Target, a helix-turn-helix protein from Paraburkholderia: MRDVNETIGARIRRLRKEKNMTLSSVGARIRMHTSYVGQVERNEHEPGLMMAAELSKLFGVSLDYIAGLTDREQNPYVKRSSA

Starting minibinder: SEEEADAAYLLLLRVVLQFVRNDFRDIRQMWARGVDPAEVKDYSRRVIASIRAVVRDVVPPAAKTPRFRRDLRRFRRAVRRAFRQHERDQAAAS

Backbone model:
């Protein structure tokens, strides 16, 4: 069960582990040092926009979910089917 | 709906402002550690490119109101001004 008070770092770690990825593989994919990714996951460093945007793309979740501003993983304004 | 678009706009603006402040912190730390100015400039350009990419790829068309565009322009100018000020401060400290 997900903790409603989940930190940004804990959320990123959980998402990474759900994808079965190592810290170094995430770092390679988003072009950030492995140590930087680790620091963010441990809440020793807050992510910037560049990292958050790349993580959003990598994990398939919205930026506001990455930021801890919503519990919905998908962008609440994702395009709706136009029928 | 209009209500959903307004909520999404405000949330997105808040997210961008929060994260860009963190990028400024990172750039200041690079300067303080004596990172090569060319590398800092490159990193700064990647930050600006990320802002453009978020607006292009993540922000839905319904949220791109005249108000959103105006606020984004003001924000981008503030970001560029902060980068220029930091570069001037580093040049003075040489």
């Amino acid at each position: 069960m997900r903790d409603v008070n989940e930190t940004i770092g804990a959320r990123i770690r959980r998402l990474r582990k759900e994808k079965n990825m190592t810290l170094s593989s995430v770092g390679a994919r988003i072009r950030m040092h492995t140590s930087y990714v680790g620091q963010v996951e441990r809440n020793e460093h807050e992510p910037g926009l560049m990292m958050a945007a790349e993580l959003s793309k990598l994990f398939g979740v919205s930026l506001d979910y990455i930021a801890g501003l919503t519990d919905r993983e998908q962008n609440p304004y994702v395009k709706r089917s136009s029928a | 709906s209009e209500e959903e678009a307004d909520a999404a706009y405000l949330l997105l603006l808040r997210v961008v402002l929060q994260f860009v402040r963190n990028d400024f912190r990172d750039i200041r730390q690079m300067w303080a550690r004596g990172v090569d100015p060319a590398e800092v400039k490159d990193y700064s350009r990647r930050v600006i490119a990320s802002i453009r990419a978020v607006v292009r790829d993540v922000v839905p068309p319904a949220a791109k109101t005249p108000r959103f565009r105006r606020d984004l322009r003001r924000f981008r100018r503030a970001v560029r001004r902060a980068f220029r000020q930091h570069e001037r401060d580093q040049a003075a400290a040489s």

All structures and outcomes below were computed, not measured, and reflect assessments of the predicted binding interface.

## Candidate 1

Mutation of N to D at position 22 greatly compromised predicted affinity relative to the starting design, the initial reference. In the binder's first helix, N22 had hydrogen-bonded to target E46 and the backbone of P47. The mutant could not be placed reliably on the target. Aspartate lacks the amide's hydrogen-bond donor and would probably repel E46.

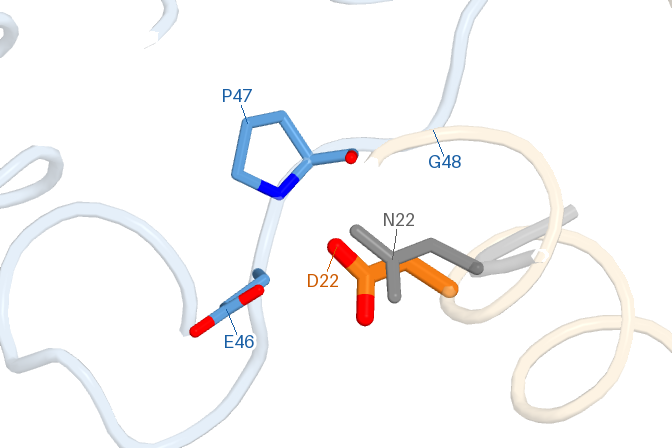
N to D at position 22 near target E46, P47 and G48, with the old side chain gray, the new one orange and target residues blue. Throughout, dashed lines are the polar contacts of just the one model drawn; only those that persist from model to model count as bonds in the text.

## Candidate 2

According to the prediction, D to K at position 23 made the binder far worse at holding the target. Binder D23 had rested against target G48 and hydrogen-bonded to the backbone of L49, where a target helix begins. No dependable complex emerged with lysine. A carboxylate suits the exposed backbone NH groups at the start of a helix, which a long, positive side chain presumably could not cap.

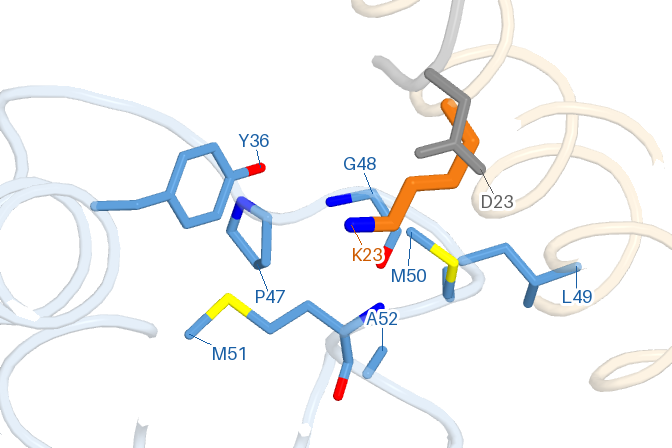
D to K at position 23, overlaid on the earlier design's pose, with target G48, L49, M50 and neighbors.

## Candidate 3

With R to Y at position 25, predicted binding deteriorated relative to the reference. Binder R25 had lain against target H45 and E46, hydrogen-bonding to H45 and the E46 backbone. Tyrosine made no lasting contact, and the backbone hydrogen bond between binder F19 and target L49 also disappeared. The ring seemed a poor substitute for a flexible, positive side chain beside this polar loop.

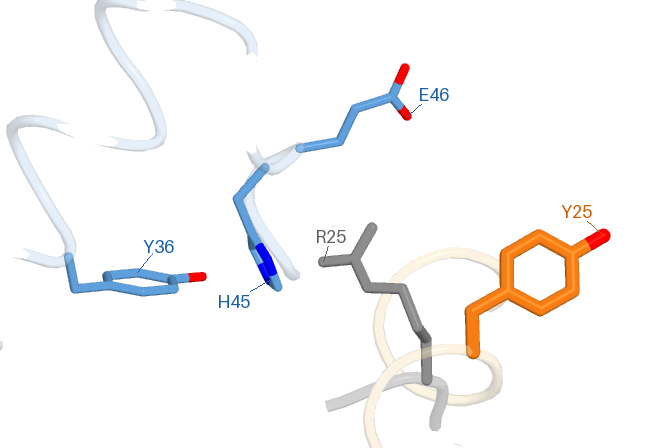
R to Y at position 25, with target Y36, H45 and E46.

## Candidate 4

Mutation of E to N at position 4 left predicted affinity essentially unaltered. Neither residue, near the start of the binder's first helix, engaged the target consistently. Binder L11 lost its contact with target D64 at no evident cost. The reference kept E4.

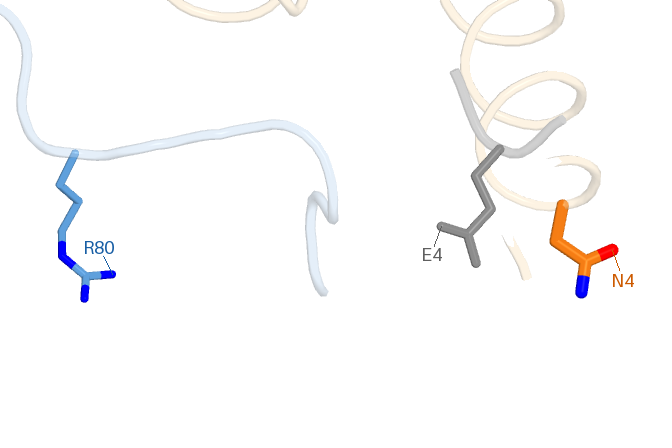
E to N at position 4, with target R80.

## Candidate 5

In the prediction, F to M at position 19 made the binder far better at holding the target. Binder F19 had contacted target P47, G48, L49, A52, L63 and A67. Methionine gave up P47 and L63 but kept the rest, along with the backbone hydrogen bond to L49. Elsewhere, binder V16 reached target L49 and binder V47 reached target M50, while binder L11 and V15 drew away from target D64, and V15 from L63 too.

A slimmer, flexible hydrophobic side chain may have fitted this site more comfortably than the rigid ring, letting both binder helices settle against the target. This candidate became the reference.

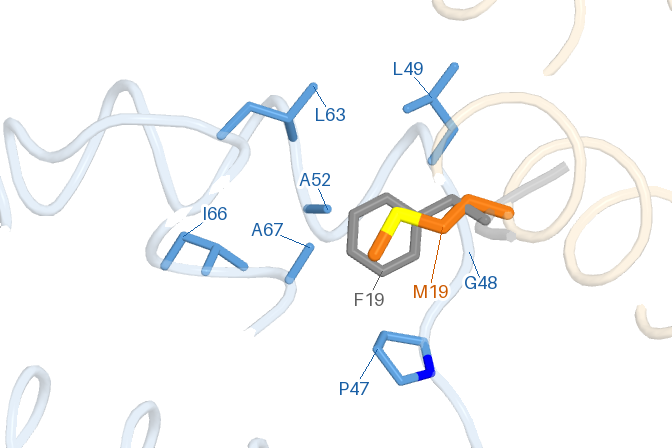
F to M at position 19, with target P47, G48, L49, A52, L63, I66 and A67.

## Candidate 6

For Y to V at position 43, modelled binding fell sharply against the new reference. Both residues touched target M50 from the binder's second helix, but with valine, binder V47 and S50 lost their contacts with that methionine, and S50 met target L49 instead. The broad aromatic ring probably helped enclose M50 in a way that a small branched side chain could not.

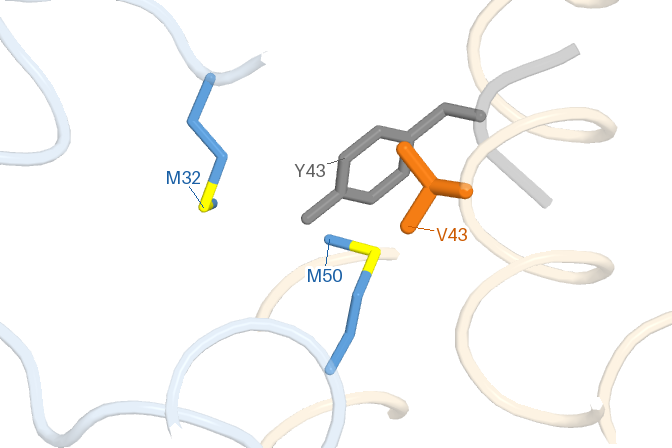
Y to V at position 43, with target M32 and M50.

## Candidate 7

Mutation of D to Q at position 26 severely compromised predicted affinity. Binder D26, in the first helix, had hydrogen-bonded to target Y36 and H45, whereas glutamine only grazed Y36. Binder V47 also came off target M50, and new contacts with target L49 and L63 did not compensate. The longer, neutral side chain apparently could not reproduce the carboxylate's bonding.

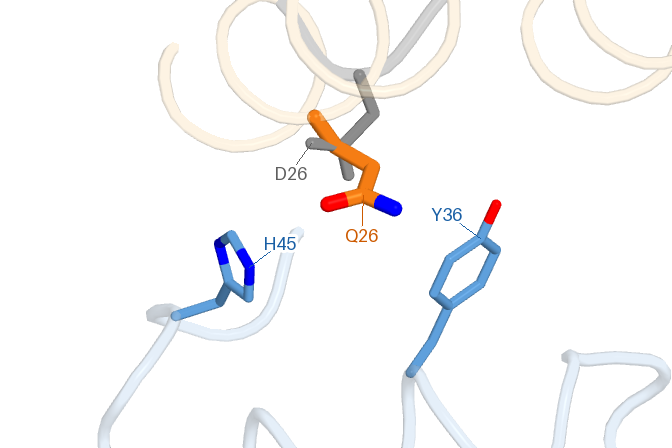
D to Q at position 26, with target Y36 and H45.

## Candidate 8

According to the prediction, A to T at position 62 made the binder no better or worse at holding the target. Neither side chain at this binder loop position kept contact with the target, so the added hydroxyl had no evident partner there. The mutation was not carried forward.

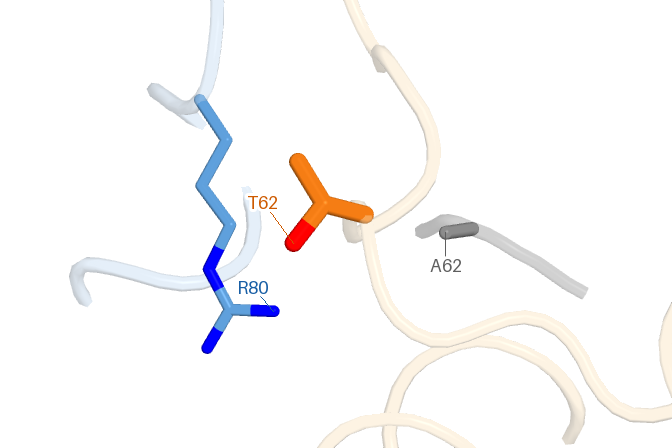
A to T at position 62, with target R80.

## Candidate 9

With D to A at position 26, predicted binding deteriorated greatly. Alanine could not form the hydrogen bonds to target Y36 and H45 and only brushed Y36, and binder V47 again lost target M50. Since a smaller and a larger neutral residue fared alike, the likely requirement was the aspartate's carboxylate itself.

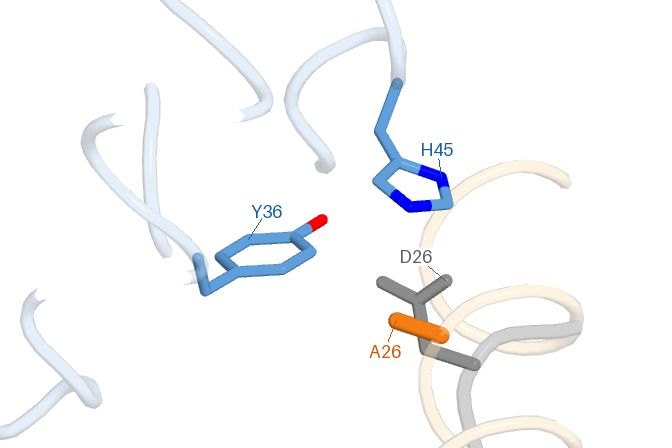
D to A at position 26, with target Y36 and H45.

## Candidate 10

Mutation of L to F at position 11 lowered predicted affinity. Both residues lay against target L69 from the binder's first helix, and no other contact changed. The contacts therefore did not explain the decline, although the ring may have fitted this spot less well than leucine.

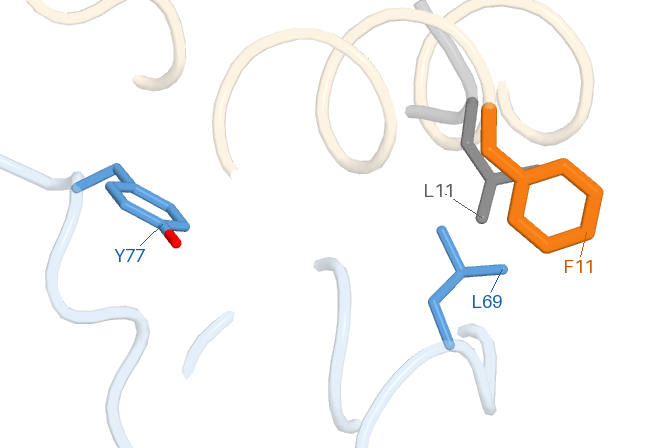
L to F at position 11, with target L69 and Y77.

## Candidate 11

The prediction for R to I at position 25 was a much weaker hold on the target. In this reference, binder R25 had no persistent target contact, and isoleucine had none either, yet the binder shifted. Binder Q18 and N22 gained hydrogen bonds to target E46, but binder V16, R46 and V47 lost their contacts with target L49, the R31 backbone and M50, respectively. Taken with the tyrosine result, this suggested that a positive charge near E46 helped orient the binder even without a fixed bond.

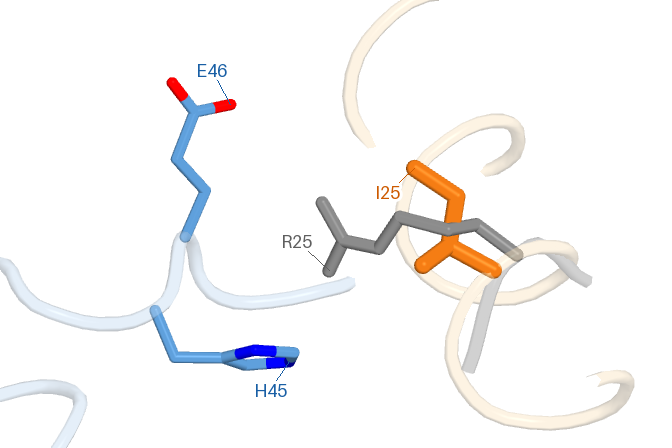
R to I at position 25, with target H45 and E46.

## Candidate 12

For M to R at position 19, computed binding dropped far below that of the reference. Binder M19 had nestled among target G48, L49, A52 and A67, and with arginine the binding mode became uncertain. Although arginine is also long and flexible, burying its charge in this nonpolar site was probably too costly.

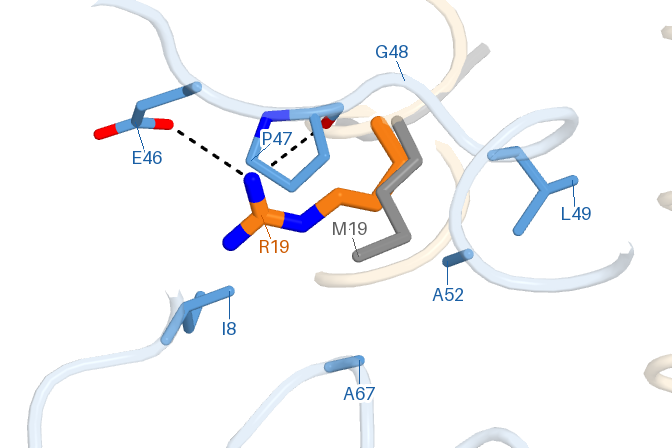
M to R at position 19, with target G48, L49, A52, A67 and neighbors.

## Candidate 13

Mutation of D to N at position 23 greatly compromised predicted affinity. In this reference, binder D23 hydrogen-bonded to the backbone of both L49 and M50 of the target. Asparagine, although nearly the same shape, yielded no reliable complex. This pointed to the negative charge and paired acceptor oxygens as important for capping the target helix.

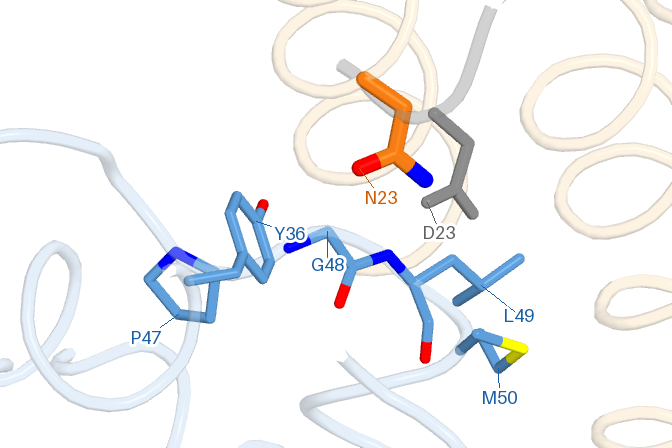
D to N at position 23, with target Y36, P47, G48, L49 and M50.

## Candidate 14

According to the prediction, V to L at position 59 made the binder better at holding the target. Neither residue at this binder loop position touched the target consistently, so the contacts offered no explanation. Leucine may have acted indirectly, through the binder's own packing. This candidate, which retained M19, became the reference.

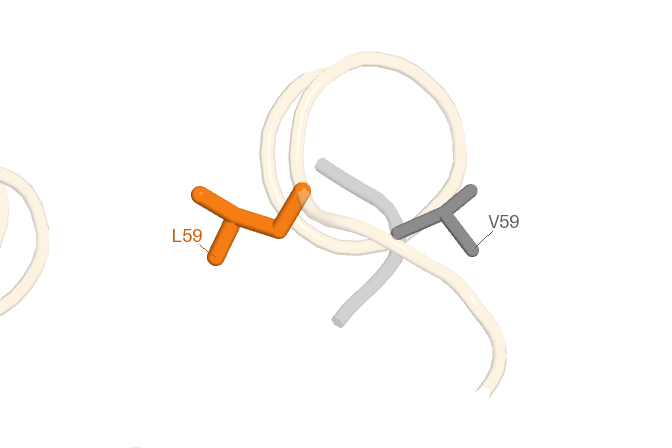
V to L at position 59, with the old binder overlaid on the new pose and no target residue near enough to draw.

## Candidate 15

With P to I at position 60, predicted binding persisted about unchanged. Binder P60 had rested on target Y77, a contact that isoleucine did not maintain. Binder L12 also lost target D64, while binder V54 gained target L63. These peripheral contacts appeared dispensable or interchangeable, and the reference kept P60.

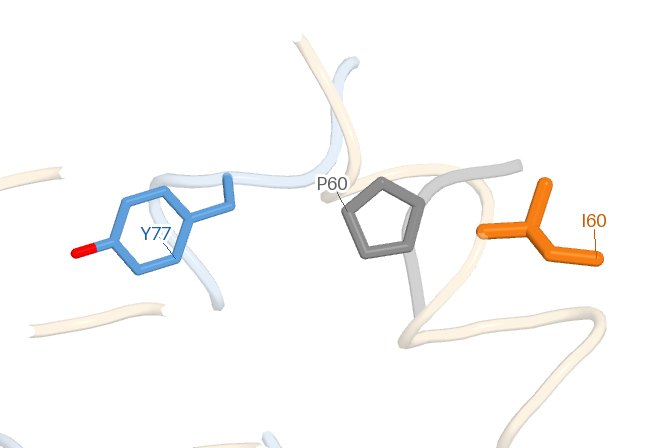
P to I at position 60, with target Y77.

## Candidate 16

Mutation of D to E at position 23 severely reduced predicted affinity. Glutamate preserved the charge and the hydrogen bonds to the backbone of target L49 and M50. However, binder M19 lost both its contact with target G48 and its backbone hydrogen bond to L49, and binder V20 came off L49. The extra methylene probably pushed the first helix away, implying that length mattered here as well as charge.

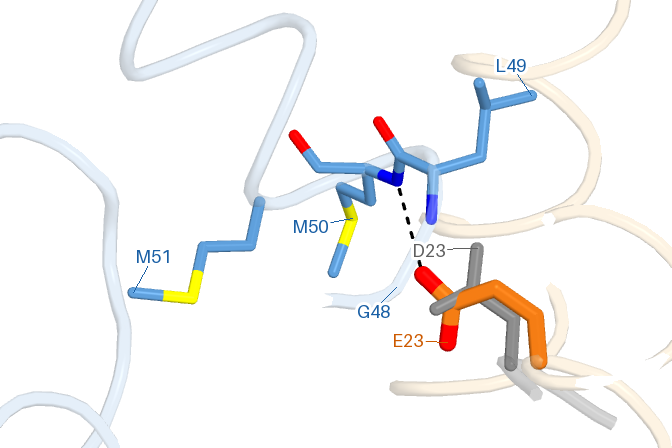
D to E at position 23, with target G48, L49, M50 and M51.

## Candidate 17

In the prediction, M to I at position 19 made the binder far worse at holding the target. Isoleucine still touched target G48 and L49 but did not reach A52 or A67, and the backbone hydrogen bond to L49 was gone. Binder L11 and L12 lost target L69, and binder D23 lost its bond to the M50 backbone. Hydrophobicity alone seemed insufficient, as a shorter side chain branched near the backbone could not extend into the site.

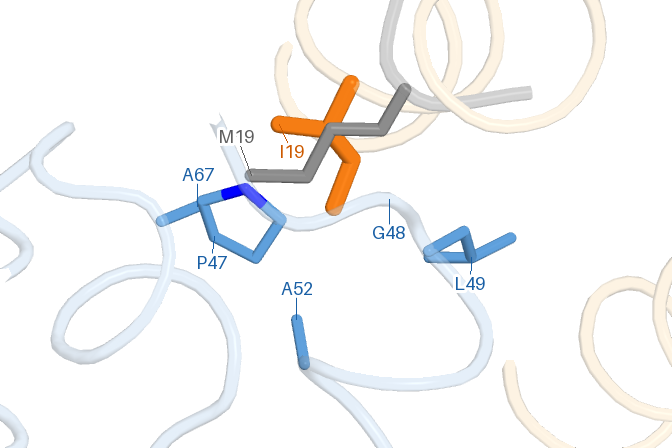
M to I at position 19, with target P47, G48, L49, A52 and A67.

## Candidate 18

For R to L at position 46, modelled binding deteriorated sharply. From the second helix, binder R46 had hydrogen-bonded to the backbone of target I30 and R31 while lying against R31 and M50. Leucine kept that packing and removed the like charge beside R31, but could not form the hydrogen bonds. Those bonds apparently outweighed any repulsion between the arginines.

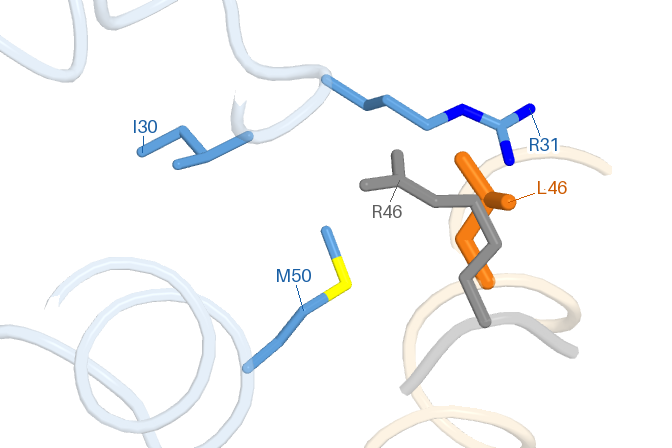
R to L at position 46, with target I30, R31 and M50.

## Final design and target preferences

The best design was candidate 14, which carried F to M at position 19 and V to L at position 59. Its interface was modelled with confidence, and it was predicted to bind far better than the starting design.

Final sequence: SEEEADAAYLLLLRVVLQMVRNDFRDIRQMWARGVDPAEVKDYSRRVIASIRAVVRDVLPPAAKTPRFRRDLRRFRRAVRRAFRQHERDQAAAS

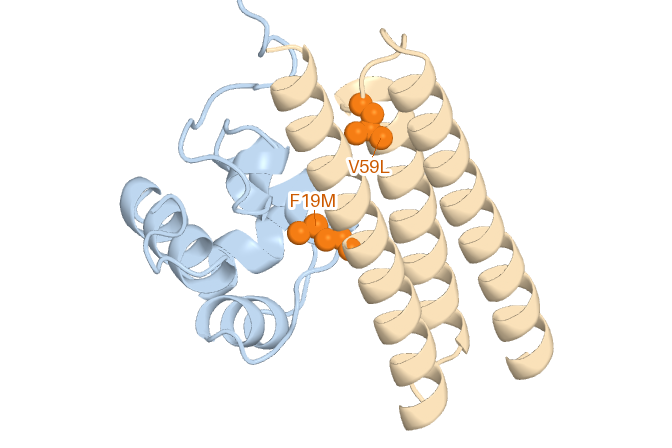
The whole final complex, with the target pale blue, the binder pale orange and side chains that differ from the start as orange spheres.

The predictions favored a binder that surrounded the target helix beginning at L49. At binder position 19, they favored a long, unbranched, nonpolar side chain reaching target A52 and A67, with methionine well ahead of phenylalanine, isoleucine and arginine. At position 23, they favored a short carboxylate on the backbone of target L49 and M50, and even asparagine and glutamate fared poorly.

Around this core, the preferred polar residues were binder N22 as a donor to target E46 and the P47 backbone, D26 as an acceptor near target H45 and Y36, and R46 as a donor to the backbone of target I30 and R31. Arginine was also preferred at position 25, where it formed a salt bridge with target E46 in the final model.

In that model, binder V16, V20, I51 and V54 covered target L49, and binder Y43, V47 and S50 covered target M50. The large ring at position 43 was preferred to valine, whereas leucine was preferred to a ring at position 11, against target L69. Leucine at position 59 helped for reasons that remained unclear, and positions 4, 60 and 62 tolerated the mutations tried. The predictions argued against placing a charge at position 19, adding an acid at position 22, altering the length or charge of D23, or replacing the hydrogen-bonding side chains with nonpolar ones.